# A nanobody against a GntR family regulator

The surface this nanobody covers, on a GntR family transcriptional regulator from Actinomycetes, spans two helical stretches and nearby loops, with greasy side chains lying beside charged ones. Every verdict on binding here comes from assessing predicted structures, so structures and outcomes alike are computed rather than measured.

Target sequence: MHERVAAAVRRAVASGELVRGSRLPTARELADRFGVNTNTVLRGYRQLSGEGLIELRRGRGAVVVGEADLARLNRLVDELLAEAARVGMSRGELVALLTRRS

Starting nanobody: QVQLQESGGGLVQPGGSLRLSCSASGSISSFNGMGWYRQALGKQRELVANIFNGGLKLYIDSVKGRFTISRDNAKNMVYLQMNSLKPEDTAVYFCNAARYDEDDDDTSTDYWGQGTQVTVSS

Here is the predicted structure of the unmutated complex.
């Protein structure tokens, strides 16, 4: 569910429906409308904030601060980190690999 | 008191399209969100799509990619464009507007239209 929230916001930014400065609803507003736990929405918002796409605003929702290109890059990095963990590659090993290929 | 009036329902063949409209008697910018619900015969009313004051749009999975919600703040109108309609989309469609209380209890004040019938049948 939190991935569904994050995906919707990313898609809206990529399409231009949301731009830098656009406001998102509070986690409670979104959770109530879709019948999900507020913490589920907050997890999605925290993921987007970690990617640099949004900035969390205490009690007032979130604001778009990043661009679609950076959000896409950050998502690809997250996928790479997850795959490295699946195959038992340490963070240091991953950094060494990236350094060799650059 | 806010009045919502739906229009645009009707009978359409599978694969067809309809555009629902909802007019509001007051400024729609005063609501936290507006949306569309539907109720099929013998079933509970379910959310279809919602557009929040800041412009974020969310859809239930069964309509994603086929339905598009939009609004025109100057005209106090909300629309639901329904494409690739299926028999399971048959229902009464209701326009909804919501205002959320900042207090602790997470309650909303909801306003409803009277509904417009959409029937998808060959």
């Amino acid at each position: 569910m939190h991935e569904r929230v994050a995906a919707a916001v990313r898609r809206a930014v990529a399409s231009g429906e949301l731009v830098r400065g656009s406001r998102l609803p509070t986690a409670r507003e979104l959770a109530d409308r879709f019948g999900v736990n507020t913490n589920t929405v907050l997890r999605g918002y925290r993921q987007l904030s970690g990617e640099g796409l949004i900035e969390l605003r205490r009690g007032r929702g979130a604001v778009v601060v990043g661009e679609a290109d950076l959000a896409r890059l950050n998502r690809l990095v997250d996928e790479l980190l997850a795959e490295a963990a699946r195959v038992g590659m340490s963070r240091g090993e991953l950094v060494a690999l990236l350094t060799r290929r650059s | 008191q806010v009045q919502l009036q739906e229009s645009g329902g009707g009978l359409v063949q599978p694969g067809g399209s309809l555009r629902l409209s909802c007019s509001a008697s007051g400024s729609i910018s005063s609501f936290n969100g507006m949306g569309w619900y539907r109720q099929a015969l013998g079933k509970q009313r379910e959310l279809v799509a919602n557009i929040f004051n800041g412009g974020l749009k969310l859809y239930i999975d069964s309509v994603k990619g086929r339905f598009t919600i939009s609004r025109d703040n100057a005209k106090n109108m909300v629309y639901l464009q329904m494409n690739s309609l299926k028999p399971e989309d048959t229902a009464v469609y209701f326009c909804n507007a919501a205002r959320y209380d900042e207090d602790d209890d997470d309650t909303s004040t909801d306003y409803w239209g009277q509904g417009t019938q959409v029937t998808v049948s060959s």

Numbering runs sequentially along each chain, without an antibody scheme. All mutations are in the nanobody, and each candidate is compared with the parent sequence, the best design so far.

## Asn32→Asp and Leu56→Phe

Problem: Asn32 in CDR1 hydrogen-bonds to target Glu29, and Leu56 in CDR2 rests on target Val9 and Pro25. Are these mutations neutral for binding?

Solution: No, they are predicted to be detrimental. Phe56 reaches more hydrophobic surface, but the new aspartate sits near the like-charged Glu29, and Lys57 loses its salt bridge to target Glu17. Repulsion may outweigh the extra packing.

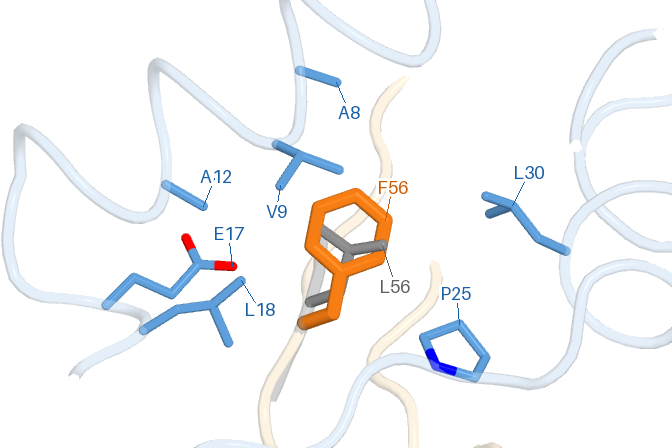
Leu56→Phe among target Val9, Leu18, Pro25 and Leu30, with the old side chain gray, the new one orange and target residues blue. The close-ups each come from a single predicted structure, whose polar contacts are dashed; a bond that most other predictions lack is treated as absent in the text.

## Leu58→Asn, Ala98→Gly and Asp106→Glu

Problem: Leu58 packs against target Leu30 and Phe34. In CDR3, Ala98 grazes target Arg33 and Asp106 pairs with target Arg28. What is the binding outcome?

Solution: A large predicted reduction, with no reliable placement on the target. A polar amide probably suits Leu58's greasy surroundings poorly, though any of the three could contribute.

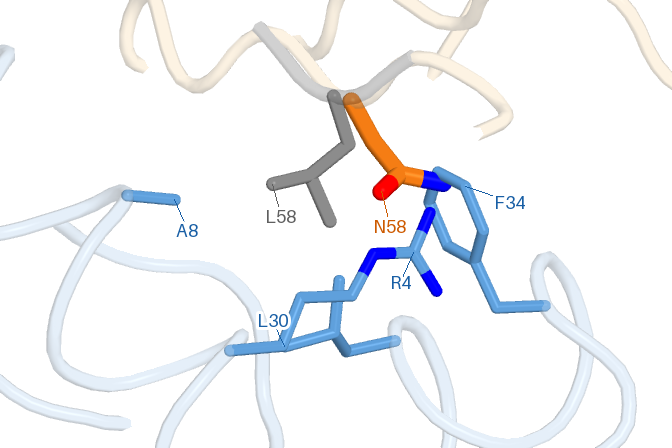
Leu58→Asn, overlaid on the parent's pose, near target Leu30 and Phe34.

## Asn50→Asp, Asn96→Ser and Asp110→Val

Problem: All three meet target Arg33: Asn50 by packing, Asn96 by a hydrogen bond and Asp110 by a salt bridge. Does this candidate improve or worsen binding?

Solution: It greatly worsens predicted binding, and the pose becomes uncertain. The arginine's partners may need precise positions, so an acid added at one spot need not replace an acid removed at another.

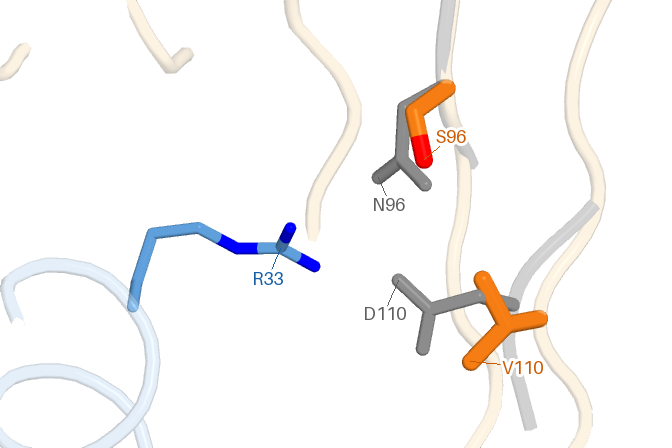
Asp110→Val and Asn96→Ser, overlaid on the parent's pose, beside target Arg33.

## Asn50→Ala, Gly54→Lys and Gly55→Ser

Problem: Asn50 lies against target Arg33. Both CDR2 glycines brush target Leu18, and Gly54 also skims target Arg23. Is this candidate a stronger binder?

Solution: No, it is predicted to be far weaker, without a dependable pose. Lost packing, a lysine near Arg23 and a strained loop are all possible causes.

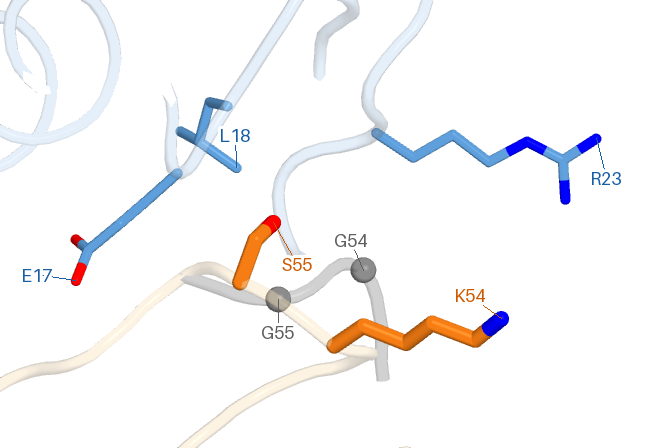
Gly55→Ser and Gly54→Lys, overlaid on the parent's pose, near target Leu18 and Arg23.

## Thr107→Gly

Problem: Thr107 in CDR3 has no lasting contact with the target. What happens to binding if we go with glycine?

Solution: Predicted binding is roughly unchanged, and the parent sequence stays. Glycine makes no steady contact either, so this side chain seems to matter little in the present loop.

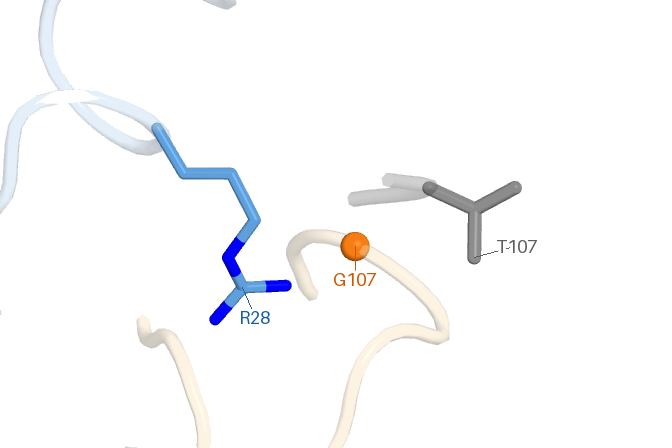
Thr107→Gly, shown with target Arg28.

## Leu56→Ser, Leu58→Pro and Asp104→Ser

Problem: The leucines cover target Val9, Pro25, Leu30 and Phe34, while Asp104 has no regular partner. Should this candidate bind worse than the parent sequence?

Solution: Yes, far worse in the prediction, which finds no convincing pose. Serine offers little hydrophobic surface and proline can distort a strand, so CDR2 is the likelier source of trouble.

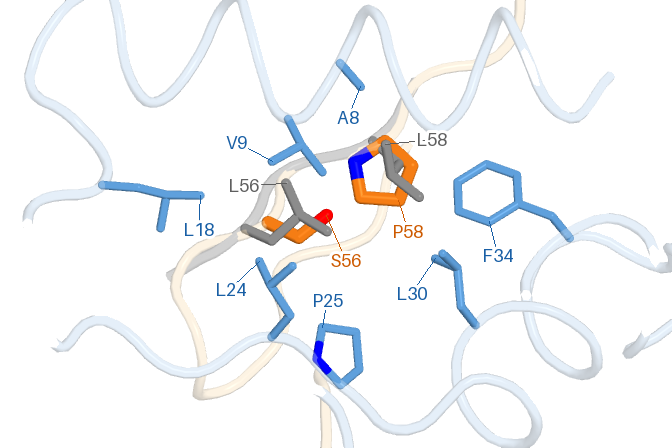
Leu56→Ser and Leu58→Pro, overlaid on the parent's pose, facing target Val9, Pro25, Leu30 and Phe34.

## Gly55→Ile

Problem: Gly55 makes only glancing contact with target Leu18. Is isoleucine a neutral change?

Solution: No, this single mutation is predicted to be severely detrimental and leaves the pose unresolved. Glycine can adopt backbone angles that other residues resist, and the CDR2 turn may depend on that, or simply lack room.

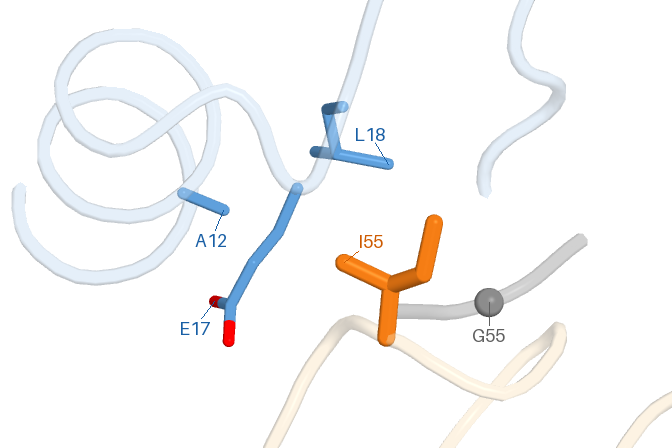
Gly55→Ile near target Ala12, Glu17 and Leu18.

## Asn50→Arg and Ser108→Asn

Problem: Asn50 packs against target Arg33, and Ser108 in CDR3 just reaches target Asp32. What is the binding outcome?

Solution: A steep predicted reduction, with no trustworthy pose. Arginine would bring bulk and positive charge up against Arg33. Every replacement of Asn50 has fared badly, though always alongside other mutations.

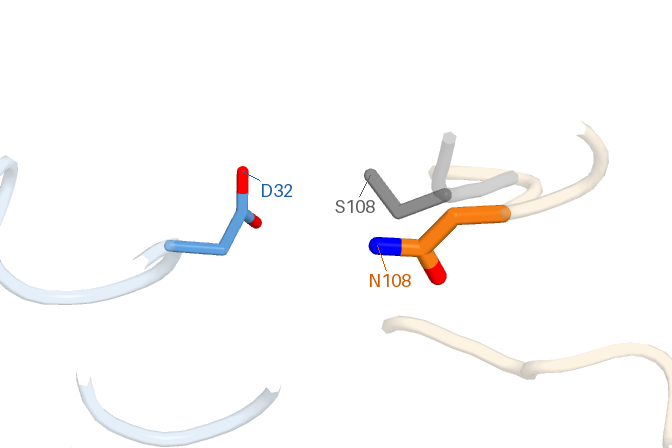
Ser108→Asn, overlaid on the parent's pose, beside target Asp32.

## Gly55→Tyr, Lys57→Arg and Leu58→Ile

Problem: Gly55 skims target Leu18, Lys57 pairs with target Glu17, and Leu58 lies on target Leu30 and Phe34. Do these mutations improve or worsen binding?

Solution: They worsen predicted binding sharply, and no clear pose emerges. Two swaps are conservative, so suspicion falls on losing Gly55, which was costly by itself.

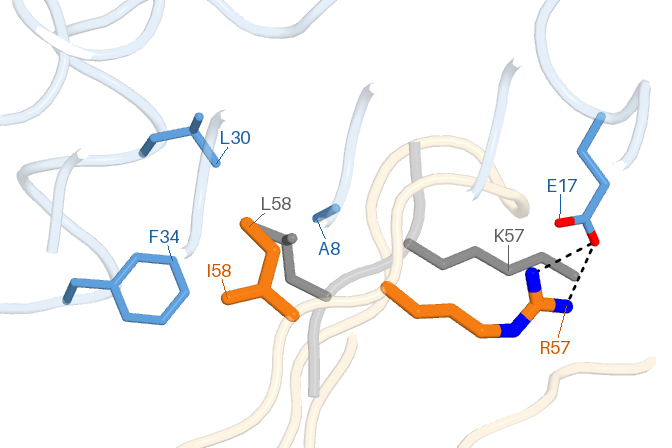
Leu58→Ile and Lys57→Arg near target Glu17, Leu30 and Phe34.

## Asn32→Gln

Problem: Asn32 both packs against and hydrogen-bonds to target Glu29. Is the glutamine candidate a stronger binder?

Solution: No, it is predicted to be weaker, and its placement is uncertain. The amide is retained but reaches one carbon farther, which suggests limited space here.

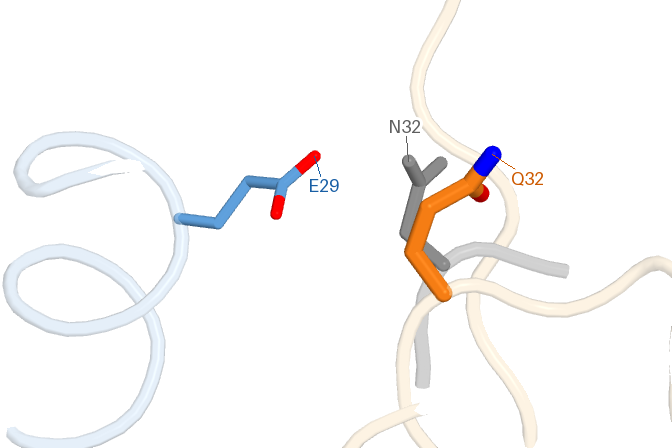
Asn32→Gln beside target Glu29.

## Gly54→Ala, Ser108→Thr and Asp110→Gly

Problem: Gly54 lightly touches target Leu18 and Arg23, Ser108 grazes target Asp32, and Asp110 pairs with target Arg33. What happens to binding?

Solution: Predicted binding gets much weaker, with no settled pose. Removing Arg33's acidic partner could explain this, as could constraining the CDR2 turn.

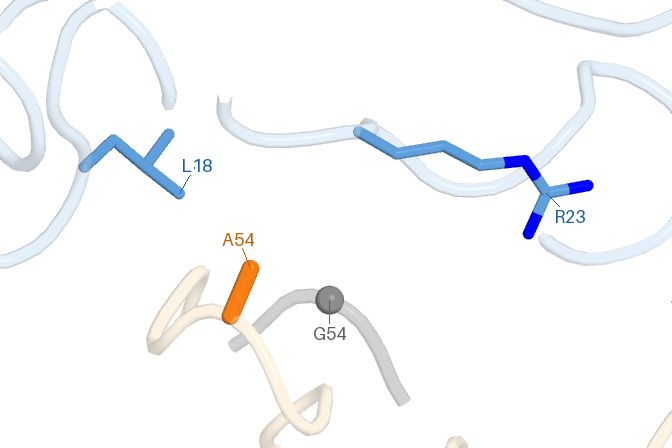
Gly54→Ala near target Leu18 and Arg23.

## Asp105→Pro and Asp106→Tyr

Problem: In CDR3, Asp105 has no steady contact, while Asp106 forms a salt bridge with target Arg28. Should this candidate bind worse than the parent sequence?

Solution: No, it is predicted to bind better and becomes the parent sequence. Both new residues pack against Arg28, whose long chain and flat tip suit rings. Proline may also steady the loop, and shedding two acids may ease repulsion within it. Their shares cannot be separated.

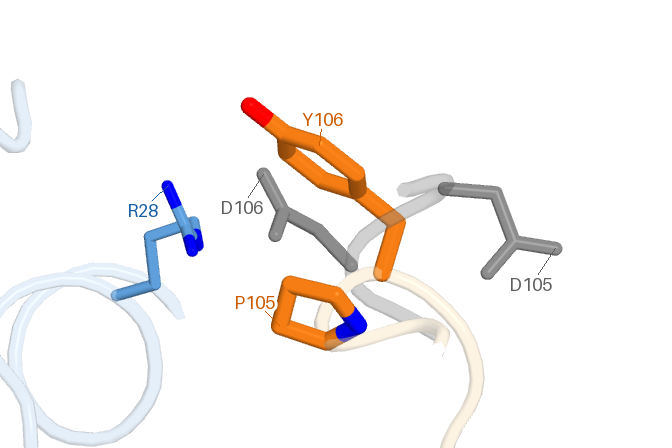
Asp105→Pro and Asp106→Tyr beside target Arg28, with the old binder overlaid on the new pose.

## Gly33→Ala, Leu56→Phe and Ser108→Lys

Problem: Gly33 in CDR1 has no consistent contact. Leu56 now touches target Ala8, Val9, Leu24 and Pro25, and Ser108 brushes target Arg33. Are these mutations neutral?

Solution: No, they are predicted to be beneficial, and all three carry forward. Phe56 adds target Ala12, Leu18 and Leu30, Lys108 forms a salt bridge with target Asp32, and Ala33 grazes Arg33.

Nearby, Asn50 gains a hydrogen bond to Arg33, and Lys57 trades its salt bridge with target Glu17 for a backbone hydrogen bond. Phe52 picks up target Glu29, while it and Leu47 leave target Phe34. Fuller packing and charge pairing plausibly drive the gain. Phe56 also appeared in the first candidate, which makes Asn32→Asp the likelier liability there.

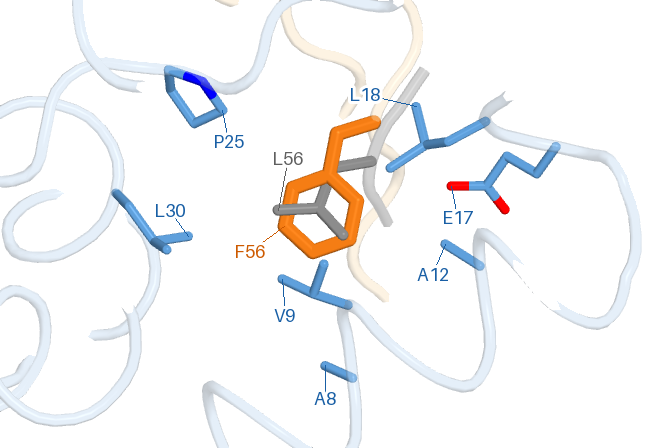
Leu56→Phe among target Ala8, Val9, Ala12, Leu18, Pro25 and Leu30.

## Tyr100→Asp

Problem: Tyr100 in CDR3 lies across target Arg28, Glu29 and Asp32, hydrogen-bonding to the last. What is the binding outcome?

Solution: A large predicted reduction. Asp100 gains a salt bridge to Arg28 but sits near the negative Glu29. Asn32 and Phe52 stop packing on Glu29, and Asp101 loses a backbone hydrogen bond to Arg28, although Leu47 regains target Phe34. One ion pair apparently cannot replace the ring's broad coverage.

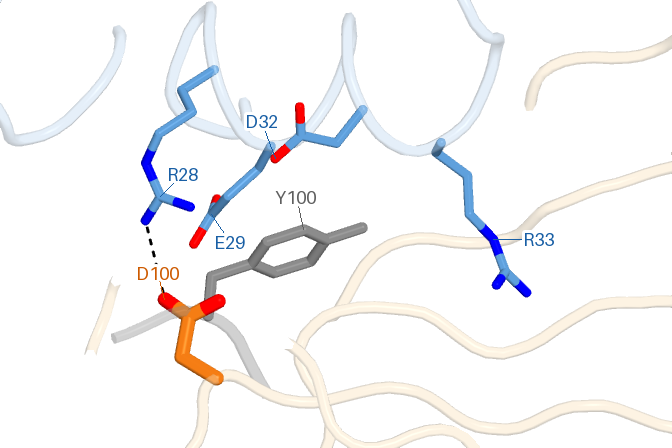
Tyr100→Asp among target Arg28, Glu29, Asp32 and Arg33.

## Phe52→Tyr and Lys57→Ser

Problem: Phe52 in CDR2 nestles among target Pro25, Glu29, Leu30 and Arg33. Lys57 rests on target Glu17 and makes a backbone hydrogen bond there. Does this pair improve or worsen binding?

Solution: It worsens predicted binding greatly, leaving the pose in doubt. The added hydroxyl may not fit, and serine offers neither lysine's length nor its charge.

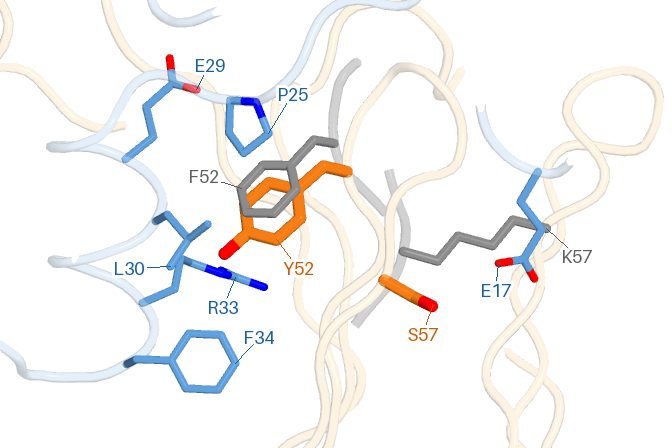
Phe52→Tyr and Lys57→Ser near target Glu17, Pro25, Glu29, Leu30 and Arg33.

## Phe52→Val, Phe56→Tyr and Tyr106→Met

Problem: The phenylalanines share target Pro25 and Leu30, with Phe56 extending to target Val9 and Leu18. Tyr106 now only skims target Arg28. Is this candidate a stronger binder?

Solution: No, it is predicted to be much weaker and cannot be placed reliably. Valine may leave a gap, while tyrosine would put a hydroxyl into hydrophobic surroundings. Neither is tested alone.

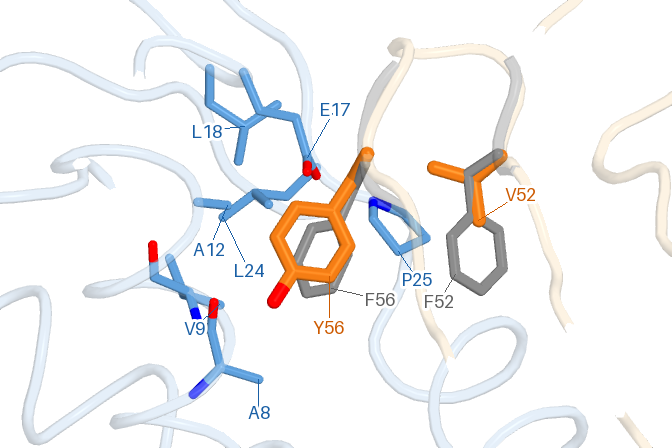
Phe56→Tyr and Phe52→Val, overlaid on the parent's pose, near target Val9, Leu18 and Pro25.

## Asn96→Gln and Lys108→Ser

Problem: Asn96 hydrogen-bonds to target Arg33, and Lys108 pairs with target Asp32. What happens to binding?

Solution: Predicted binding falls a long way, with no credible pose. Serine cannot keep the salt bridge, but earlier parents managed with Ser108, so the longer amide at 96 is also suspect.

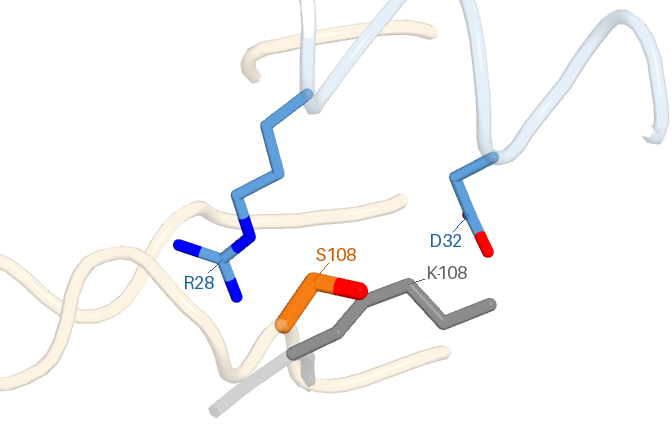
Lys108→Ser, overlaid on the parent's pose, near target Arg28 and Asp32.

## Asn32→Gly

Problem: Asn32 still packs against target Glu29 and hydrogen-bonds to it. Should the glycine candidate bind worse than the parent sequence?

Solution: No, it is predicted to bind better and becomes the parent sequence. Gly32 hardly meets Glu29, but Asp110 recovers its salt bridge to target Arg33, which had lapsed. Removing the side chain may let the surfaces settle together, consistent with the poorer results for aspartate and glutamine.

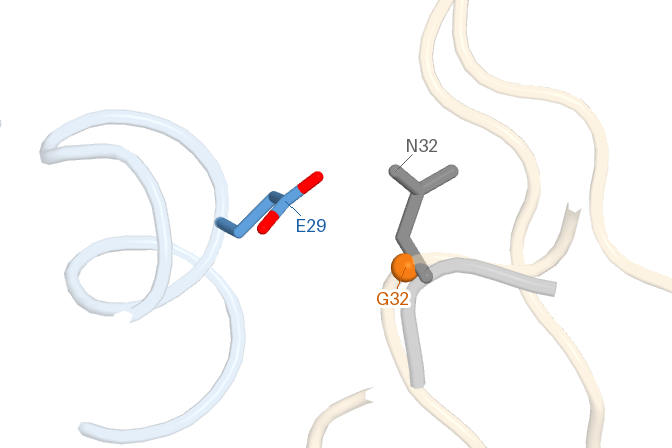
Asn32→Gly beside target Glu29.

## Ala33→Gly, Tyr106→Asn and Thr107→Gly

Problem: Ala33 now packs against target Arg33. Tyr106 grazes target Arg28, to which Thr107 makes a backbone hydrogen bond. Are these mutations neutral?

Solution: No, they are predicted to be detrimental, so the parent sequence stays. All three new residues make only faint contact, and Asp110 loses its salt bridge. Thr107→Gly was neutral earlier, but the reshaped loop may depend more on that position.

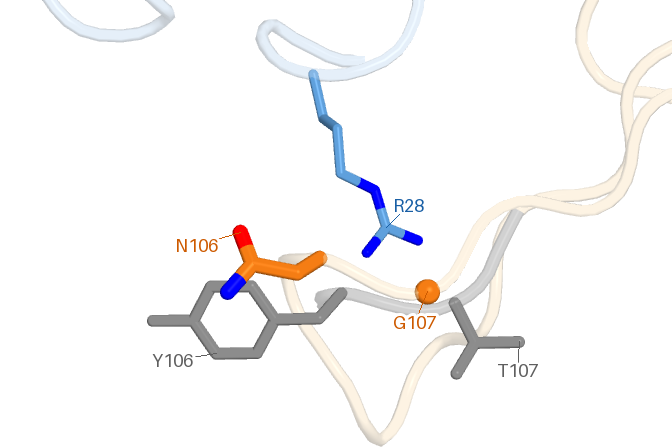
Thr107→Gly and Tyr106→Asn near target Arg28.

## What this target wants from a binder

The best design carries Asn32→Gly, Gly33→Ala, Leu56→Phe, Asp105→Pro, Asp106→Tyr and Ser108→Lys. It is predicted to bind far better than the starting nanobody, with a confidently modelled interface.

Final nanobody: QVQLQESGGGLVQPGGSLRLSCSASGSISSFGAMGWYRQALGKQRELVANIFNGGFKLYIDSVKGRFTISRDNAKNMVYLQMNSLKPEDTAVYFCNAARYDEDDPYTKTDYWGQGTQVTVSS

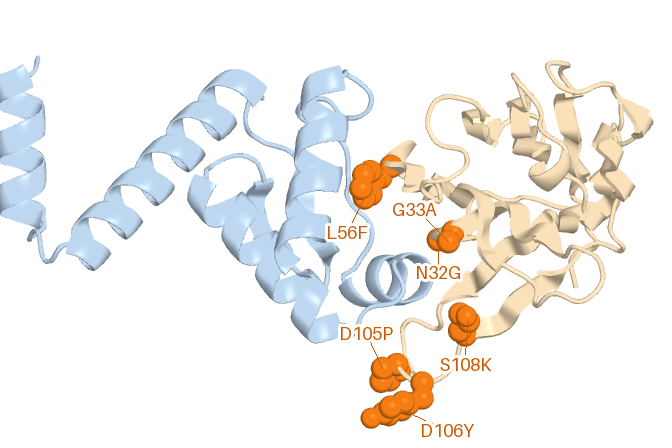
The whole final complex, with the target pale blue, the nanobody pale orange and side chains that differ from the start as orange spheres.

The predictions favor hydrophobic CDR2 side chains, Phe52, Phe56 and Leu58, over the target patch around Val9, Leu18, Pro25 and Leu30, with Lys57 beside target Glu17. They favor surrounding target Arg33 with hydrogen bonds from the binder's Tyr37, Asn50 and Asn96, a salt bridge from Asp110 and a small packing surface from Ala33.

In CDR3, they favor Tyr100 across target Arg28, Glu29 and Asp32, with Lys108 pairing with that aspartate. The loop containing Pro105 and Tyr106 holds Arg28 largely through backbone hydrogen bonds at 101, 104, 105 and 107.

They disfavor acids near target Glu29, polar replacements on the hydrophobic patch and disturbance of Arg33's partners, though much of that evidence comes from combined mutations. They favor glycine at binder positions 32 and 55, and less certainly 54, where leaving room appears to serve better than adding a side chain.